# Fitting a minibinder to a DUF3168 protein

The surface covered on this bacterial DUF3168 domain-containing protein has two parts: strands rich in acidic side chains, and a loop bearing a histidine and a phenylalanine. A helical minibinder of 74 residues lies across both.

Target sequence: MVGYMTLADVKNALLGVLPGKVYHHFAATGAVAPYIVWAEDGQSGSLYGDGKMVKQVMEGTIDLFTKQEYDPLFSEIQHALNNAGIGFRLNSVQFEEDTQIFHHEWVWNIPMGV

Starting binder: SEPERFLALSPEAQQRYRERMTEQVAREVRERFARRGEEPTVEDLRRARKARVRQFLLEVAEEQERQEARRRRQ

Predicted starting complex, target first:
């Protein structure tokens, strides 16, 4: 028996960090930093047996937008992902000149059922 | 317009629209790669999704500005 996760597990981990400001796919109109956007991107890996898929890994993105450089939400998100058993890596941190916002991006991975 | 229709949707319908849009982007990318006998990587899919989302958000913001301008004239 393999422990499987769902997209709801990713969403719930983020809601625990910043309730009311977590958006799926793209932010609500008028969203004010800090806020979090997350989305699934696709399958990053699979395992087949006898020509049938038996396991898969879903990969996605988490974007944190903050007004502060070094916002404590950065660490809080990483702790929440670890605590939920969600794999992740930091992909980039950028300052968006047009909006004056710090943009942090992780790639997350979860084992999903077939 | 599509941004105008999106803004008029309930939160639940906006959620379903977001899901459909990202699914459509993924299908289009996979079809394009399949015509070359290839499969896109997750990075290819992510890049396409983010580009489409960025474009759509700009269109939504423009539509919101038009709606605000109309309200200010009233």
């Amino acid at each position: 028996m393999v422990g499987y996760m769902t997209l709801a597990d990713v969403k719930n981990a983020l809601l625990g960090v910043l309730p009311g400001k977590v958006y799926h796919h793209f932010a609500a109109t008028g969203a004010v930093a800090p806020y979090i956007v997350w989305a699934e991107d696709g399958q990053s890996g699979s395992l087949y047996g006898d020509g049938k898929m038996v396991k898969q890994v879903m990969e996605g993105t988490i974007d944190l937008f903050t007004k502060q450089e070094y916002d404590p939400l950065f660490s809080e998100i990483q702790h929440a992902l670890n605590n939920a058993g969600i794999g992740f890596r930091l992909n980039s941190v950028q300052f968006e000149e047009d909006t004056q916002i710090f943009h942090h991006e992780w790639v997350w991975n979860i084992p999903m059922g077939v | 317009s599509e941004p105008e229709r999106f803004l008029a949707l309930s939160p639940e319908a906006q959620q379903r629209y977001r899901e459909r849009m990202t699914e459509q982007v993924a299908r289009e990318v996979r079809e394009r790669f399949a015509r070359r006998g290839e499969e896109p990587t997750v990075e290819d899919l992510r890049r396409a999704r983010k580009a489409r989302v960025r474009q759509f958000l700009l269109e939504v913001a423009e539509e919101q500005e038009r709606q605000e301008a109309r309200r200010r004239r009233q």

Every structure and outcome here is a computed prediction, plausible but never measured. Each step mutates the parent, meaning the best binder so far.

## 1. M21→F

Q: Binder M21, in helix 2, rests against target F26. Any binding penalty from M21→F?

A: None; the prediction is a bonus, and this becomes the parent. F21 keeps the contact, and its ring probably fits the target's ring better than flexible methionine does.

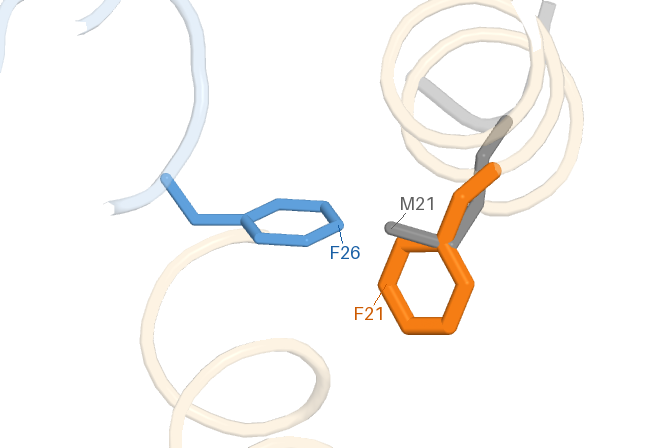
M21→F beside target F26, with the old side chain gray, the new one orange and target residues blue. Only one of the repeated predictions is pictured each time, with dashes for its possible hydrogen bonds; the discussion ignores those that don't recur across predictions.

## 2. E19→D, R49→M

Q: Binder E19 grazes target H25. R49, in helix 3, touches target A39, salt-bridges D41 and hydrogen-bonds to T61. Do E19→D and R49→M make this a weaker binder?

A: Yes, far weaker in the model, so the parent stays. No reliable pose emerges. Methionine cannot replace arginine's salt bridge, a plausible cause, though E19→D may contribute.

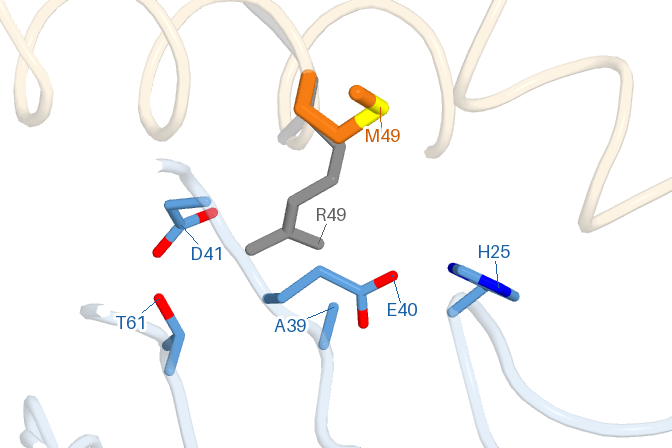
R49→M overlaid on the parent's pose, near target A39, D41 and T61.

## 3. L7→Y, Q15→F, E19→R, R46→E

Q: Binder L7, in helix 1, touches target T29; Q15 skims target H24 and H25, and E19 skims H25. R46, in helix 3, pairs with target D41 and E59. What's the binding verdict on L7→Y, Q15→F, E19→R and R46→E?

A: Unfavorable: much weaker predicted binding, and the set is dropped. The binder's placement becomes uncertain. Target acids may repel E46, but that mutation is not tested alone.

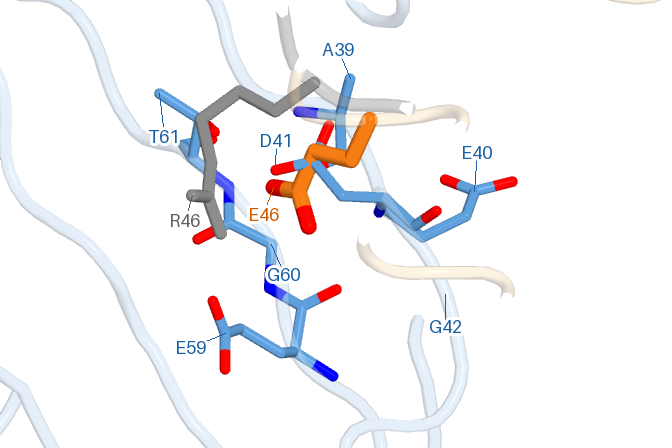
R46→E overlaid on the parent's pose, near target D41 and E59.

## 4. E19→Y, T22→G, V29→A, K50→R

Q: In helix 2, binder E19 grazes target H25, T22 leans on it, and V29 has no lasting contact. K50, in helix 3, salt-bridges target D63 and E105. Any penalty from E19→Y, T22→G, V29→A and K50→R?

A: None; binding is predicted to improve, and all four carry forward. Y19 lies against target H24, G22 only brushes H25, A29 stays clear, and R50 keeps both bridges. Arginine's broad charged tip may span the acids better, or the new tyrosine contact may help; their shares are unknown.

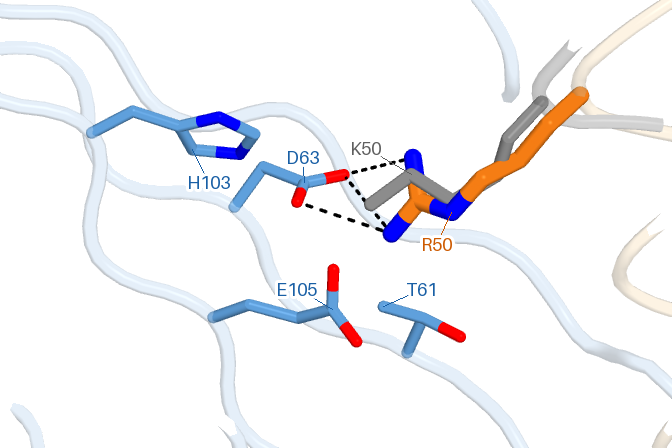
K50→R with target T61, D63, H103 and E105.

## 5. F56→W

Q: Binder F56, in helix 3, sits against target F26. Does F56→W weaken binding?

A: No, modelled binding is stronger, and W56 is kept. It still meets target F26, while binder L57 loses that contact and F21 gains one with target H25. The larger ring probably covers F26 more fully.

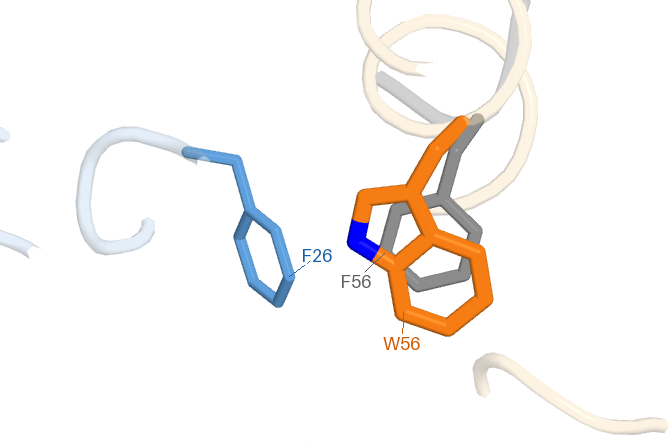
F56→W beside target F26.

## 6. R18→G

Q: Binder R18, in helix 2, lies along target H24 and F26 and hydrogen-bonds to their backbone. What's the verdict on R18→G?

A: Unfavorable: computed binding is far weaker, and the parent stands. G18 makes a backbone hydrogen bond to target H25, binder F21 loses H25, and V42 gains target S44. The new contacts apparently cannot replace arginine's grip, and glycine may also loosen the helix.

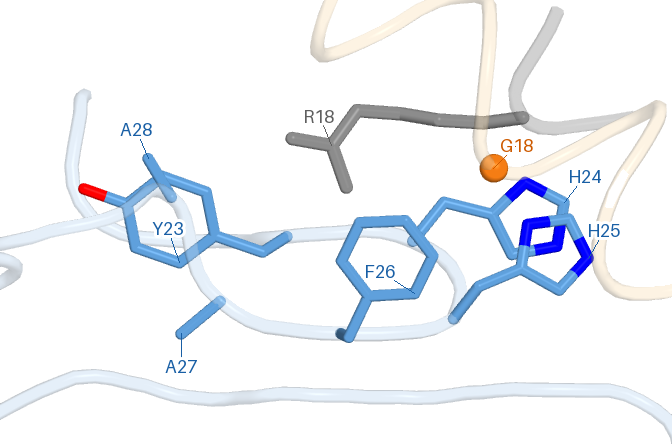
R18→G with target H24, H25 and F26.

## 7. R50→E

Q: Binder R50 bridges target D63 and E105. Any binding penalty from R50→E?

A: Yes, a large predicted one, so R50 stays. The model finds no dependable pose, probably because a negative charge now faces two acids.

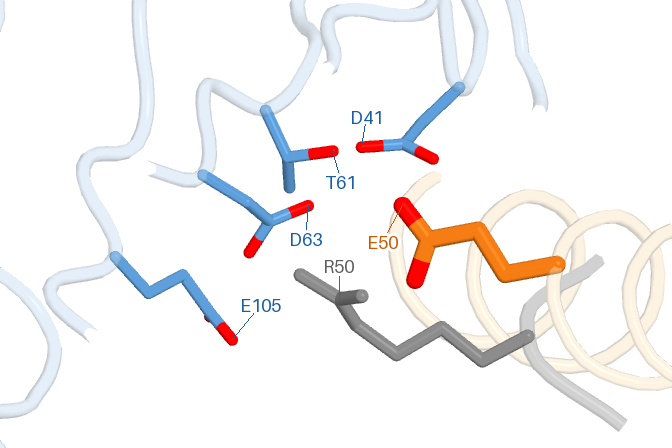
R50→E overlaid on the parent's pose, near target D63 and E105.

## 8. Q15→D, Y19→E

Q: In helix 2, binder Q15 now lacks a steady partner, and Y19 touches target H24. Do Q15→D and Y19→E make this a weaker binder?

A: No, a stronger one by prediction, and it becomes the parent. D15 makes no lasting contact, while E19 touches and hydrogen-bonds to target H24. Binder R18 gains target H25 as F21 loses it, and L57 regains target F26. The hydrogen bond may help, though neither mutation is isolated. Tyrosine at 19 is evidently dispensable.

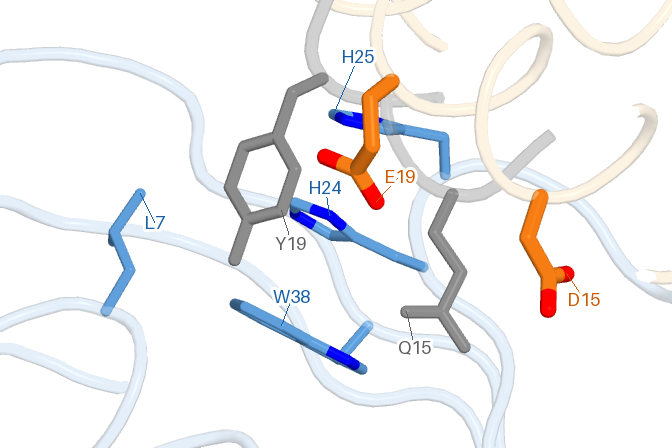
Y19→E and Q15→D with target L7, H24, H25 and W38.

## 9. R30→Y, L45→K, R49→V, R50→F

Q: Binder R30 brushes target G42, and L45 brushes D41. R49 pairs with target D41, and R50 with D63 and E105. What's the verdict on R30→Y, L45→K, R49→V and R50→F?

A: Unfavorable: expected binding falls sharply, and none is kept. No convincing complex appears. Losing the salt bridges of both R49 and R50 is the likeliest explanation.

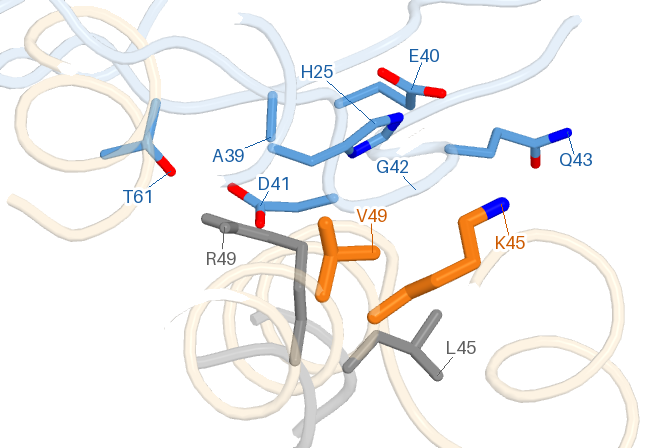
R49→V and L45→K overlaid on the parent's pose, near target A39, D41 and T61.

## 10. P11→E, R18→G, V42→I, W56→F

Q: Binder P11 has no steady contact, R18 grips target H24 through F26, V42 in helix 3 meets target D41, G42 and E59, and W56 covers F26. Any penalty from P11→E, R18→G, V42→I and W56→F?

A: Yes, a heavy one in the model; the parent remains. E11 reaches target Y23 and A28, I42 adds S44, and F56 keeps F26. However, G18 only skims the loop, and E19 loses its hydrogen bond. Steps 5 and 6 suggest that giving up W56 and R18 outweighs the added contacts.

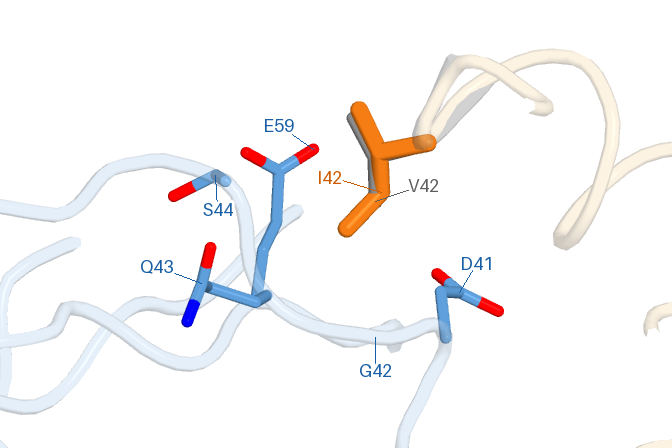
V42→I with target D41, G42, S44 and E59.

## 11. Q64→G

Q: Binder Q64, late in helix 3, touches target T29. Does Q64→G weaken binding?

A: No, predicted binding is about the same, and the parent is retained. G64 loses the contact, which suggests it contributes little.

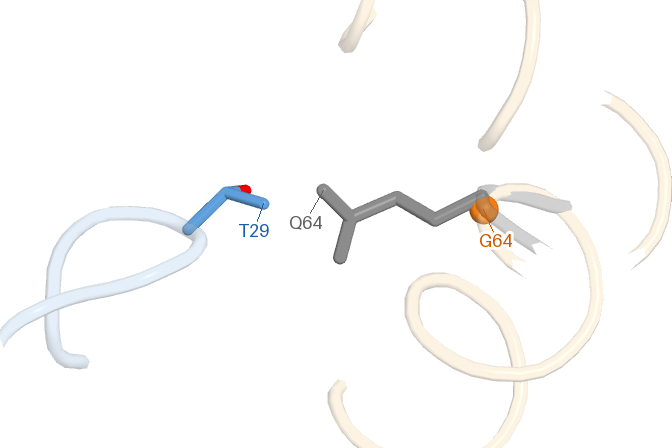
Q64→G beside target T29.

## 12. L45→V

Q: Binder L45, in helix 3, only just reaches target D41. What's the verdict on L45→V?

A: Unfavorable: weaker computed binding, so L45 stays. V45 still grazes target D41, and V42 gains S44, so the contacts don't explain the loss. Valine's lower preference for helices might.

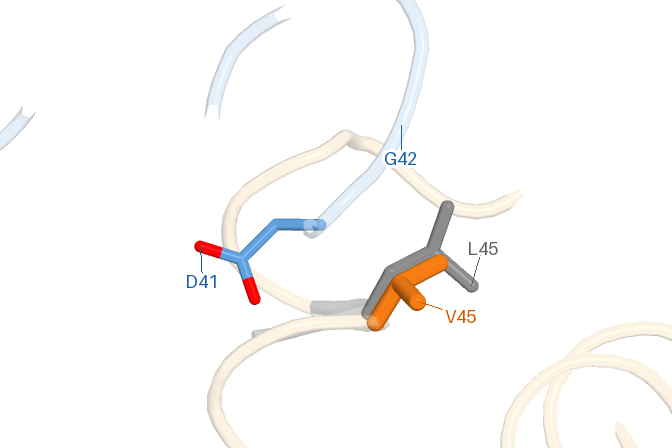
L45→V with target D41 and G42.

## 13. L45→N, R49→V, V53→M, Q64→N

Q: Along helix 3, binder L45 skims target D41, R49 engages target A39, D41 and T61, V53 brushes target H25 and F26, and Q64 meets T29. Any penalty from L45→N, R49→V, V53→M and Q64→N?

A: Yes, a severe one is predicted, and the set is discarded. The pose is unresolved, as in both earlier variants lacking R49. That implicates its salt bridge, although R49 never changes alone.

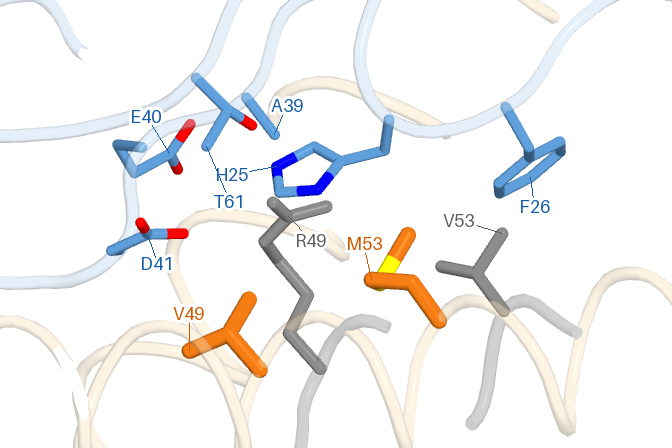
R49→V and V53→M with target H25, F26, A39, D41 and T61.

## 14. R46→Y

Q: Binder R46 salt-bridges target D41 and E59, close to the like charge of target R89. Does R46→Y make this a weaker binder?

A: Yes, far weaker by prediction, so R46 stays. Y46 instead lies against target T61, D63 and E105, hydrogen-bonding to D63 and H103. Binder R18 also loses its bond to the target H24 backbone. A neutral ring seems a poor trade for the salt bridges, even with new contacts.

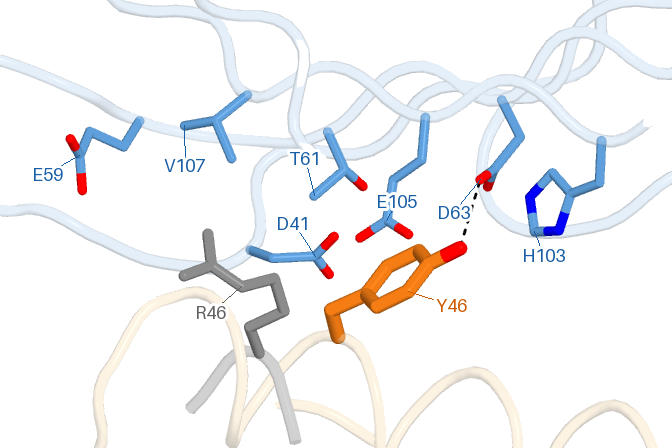
R46→Y with target D41, E59, T61, D63, H103 and E105.

## 15. R50→Y

Q: Binder R50 pairs with target D63 and E105. What's the verdict on R50→Y?

A: Unfavorable: much weaker modelled binding, and the parent holds. No trustworthy pose results. Since neutral tyrosine fares badly, as glutamate does, this site probably needs a positive charge.

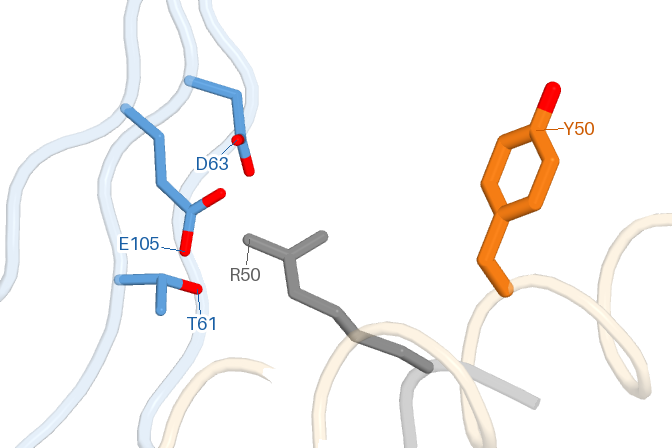
R50→Y with target T61, D63 and E105.

## 16. R18→N, E19→D, V42→A, R50→S

Q: Binder R18 and E19 both hydrogen-bond to target H24, V42 meets target D41, G42 and E59, and R50 bridges target D63 and E105. Any penalty from R18→N, E19→D, V42→A and R50→S?

A: Yes, a large computed penalty, and nothing carries forward. The binder cannot be placed reliably. All four side chains shorten, but earlier single mutations make the lost arginines the chief suspects.

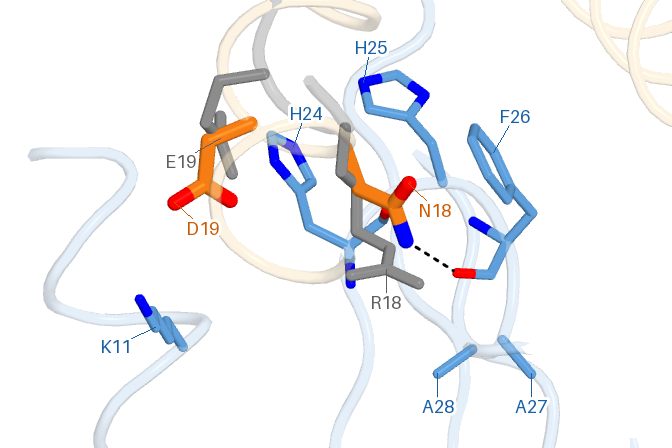
R18→N and E19→D with target H24, H25 and F26.

## 17. R18→I

Q: Binder R18 lies along target H24, H25 and F26, bonding to the backbone of H24 and F26. Does R18→I weaken binding?

A: Yes, predicted binding drops steeply, and R18 is retained. No clear pose is found. Isoleucine's side chain is shorter and cannot donate hydrogen bonds, so, like glycine, it probably fails to hold the loop.

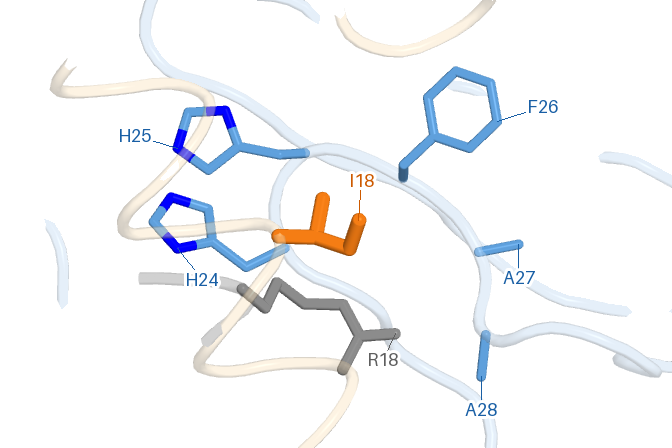
R18→I with target H24, H25 and F26.

## What this target wants

The best design comes from step 8 and is predicted to bind far better than the start, with a confidently modelled interface. It carries Q15→D, M21→F, T22→G, V29→A, K50→R and F56→W.

Final binder: SEPERFLALSPEAQDRYRERFGEQVAREARERFARRGEEPTVEDLRRARRARVRQWLLEVAEEQERQEARRRRQ

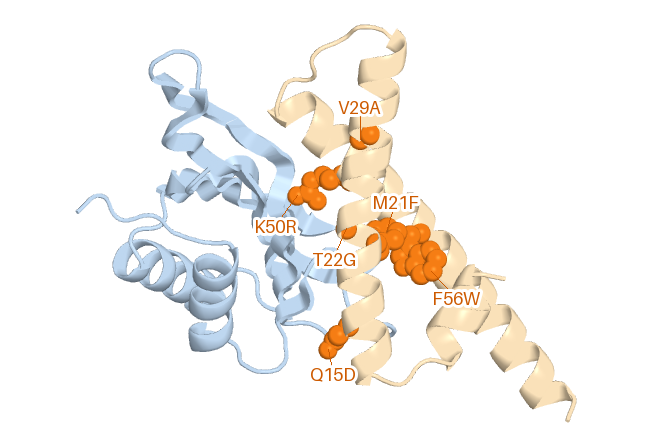
The final complex, with the target pale blue, the binder pale orange and side chains that differ from the start as orange spheres.

On the acidic strands, the predictions favor long, positive side chains: binder R46 for target D41 and E59, R50 for target D63 and E105, and, on less direct evidence, R49 for target D41. Lysine at 50 forms the same bridges.

At the loop, they favor aromatic rings around target F26, particularly binder F21 and W56, with F6, Y17 and L57 alongside. They also favor binder R18 bonding to the target backbone, while E19 may help at target H24.

The predictions argue against removing or reversing those positive charges, replacing binder R18 with glycine or isoleucine, and putting valine at 45. Binder Q64 appears dispensable, and extra contacts elsewhere do not make up for losing a key arginine in any variant modelled here.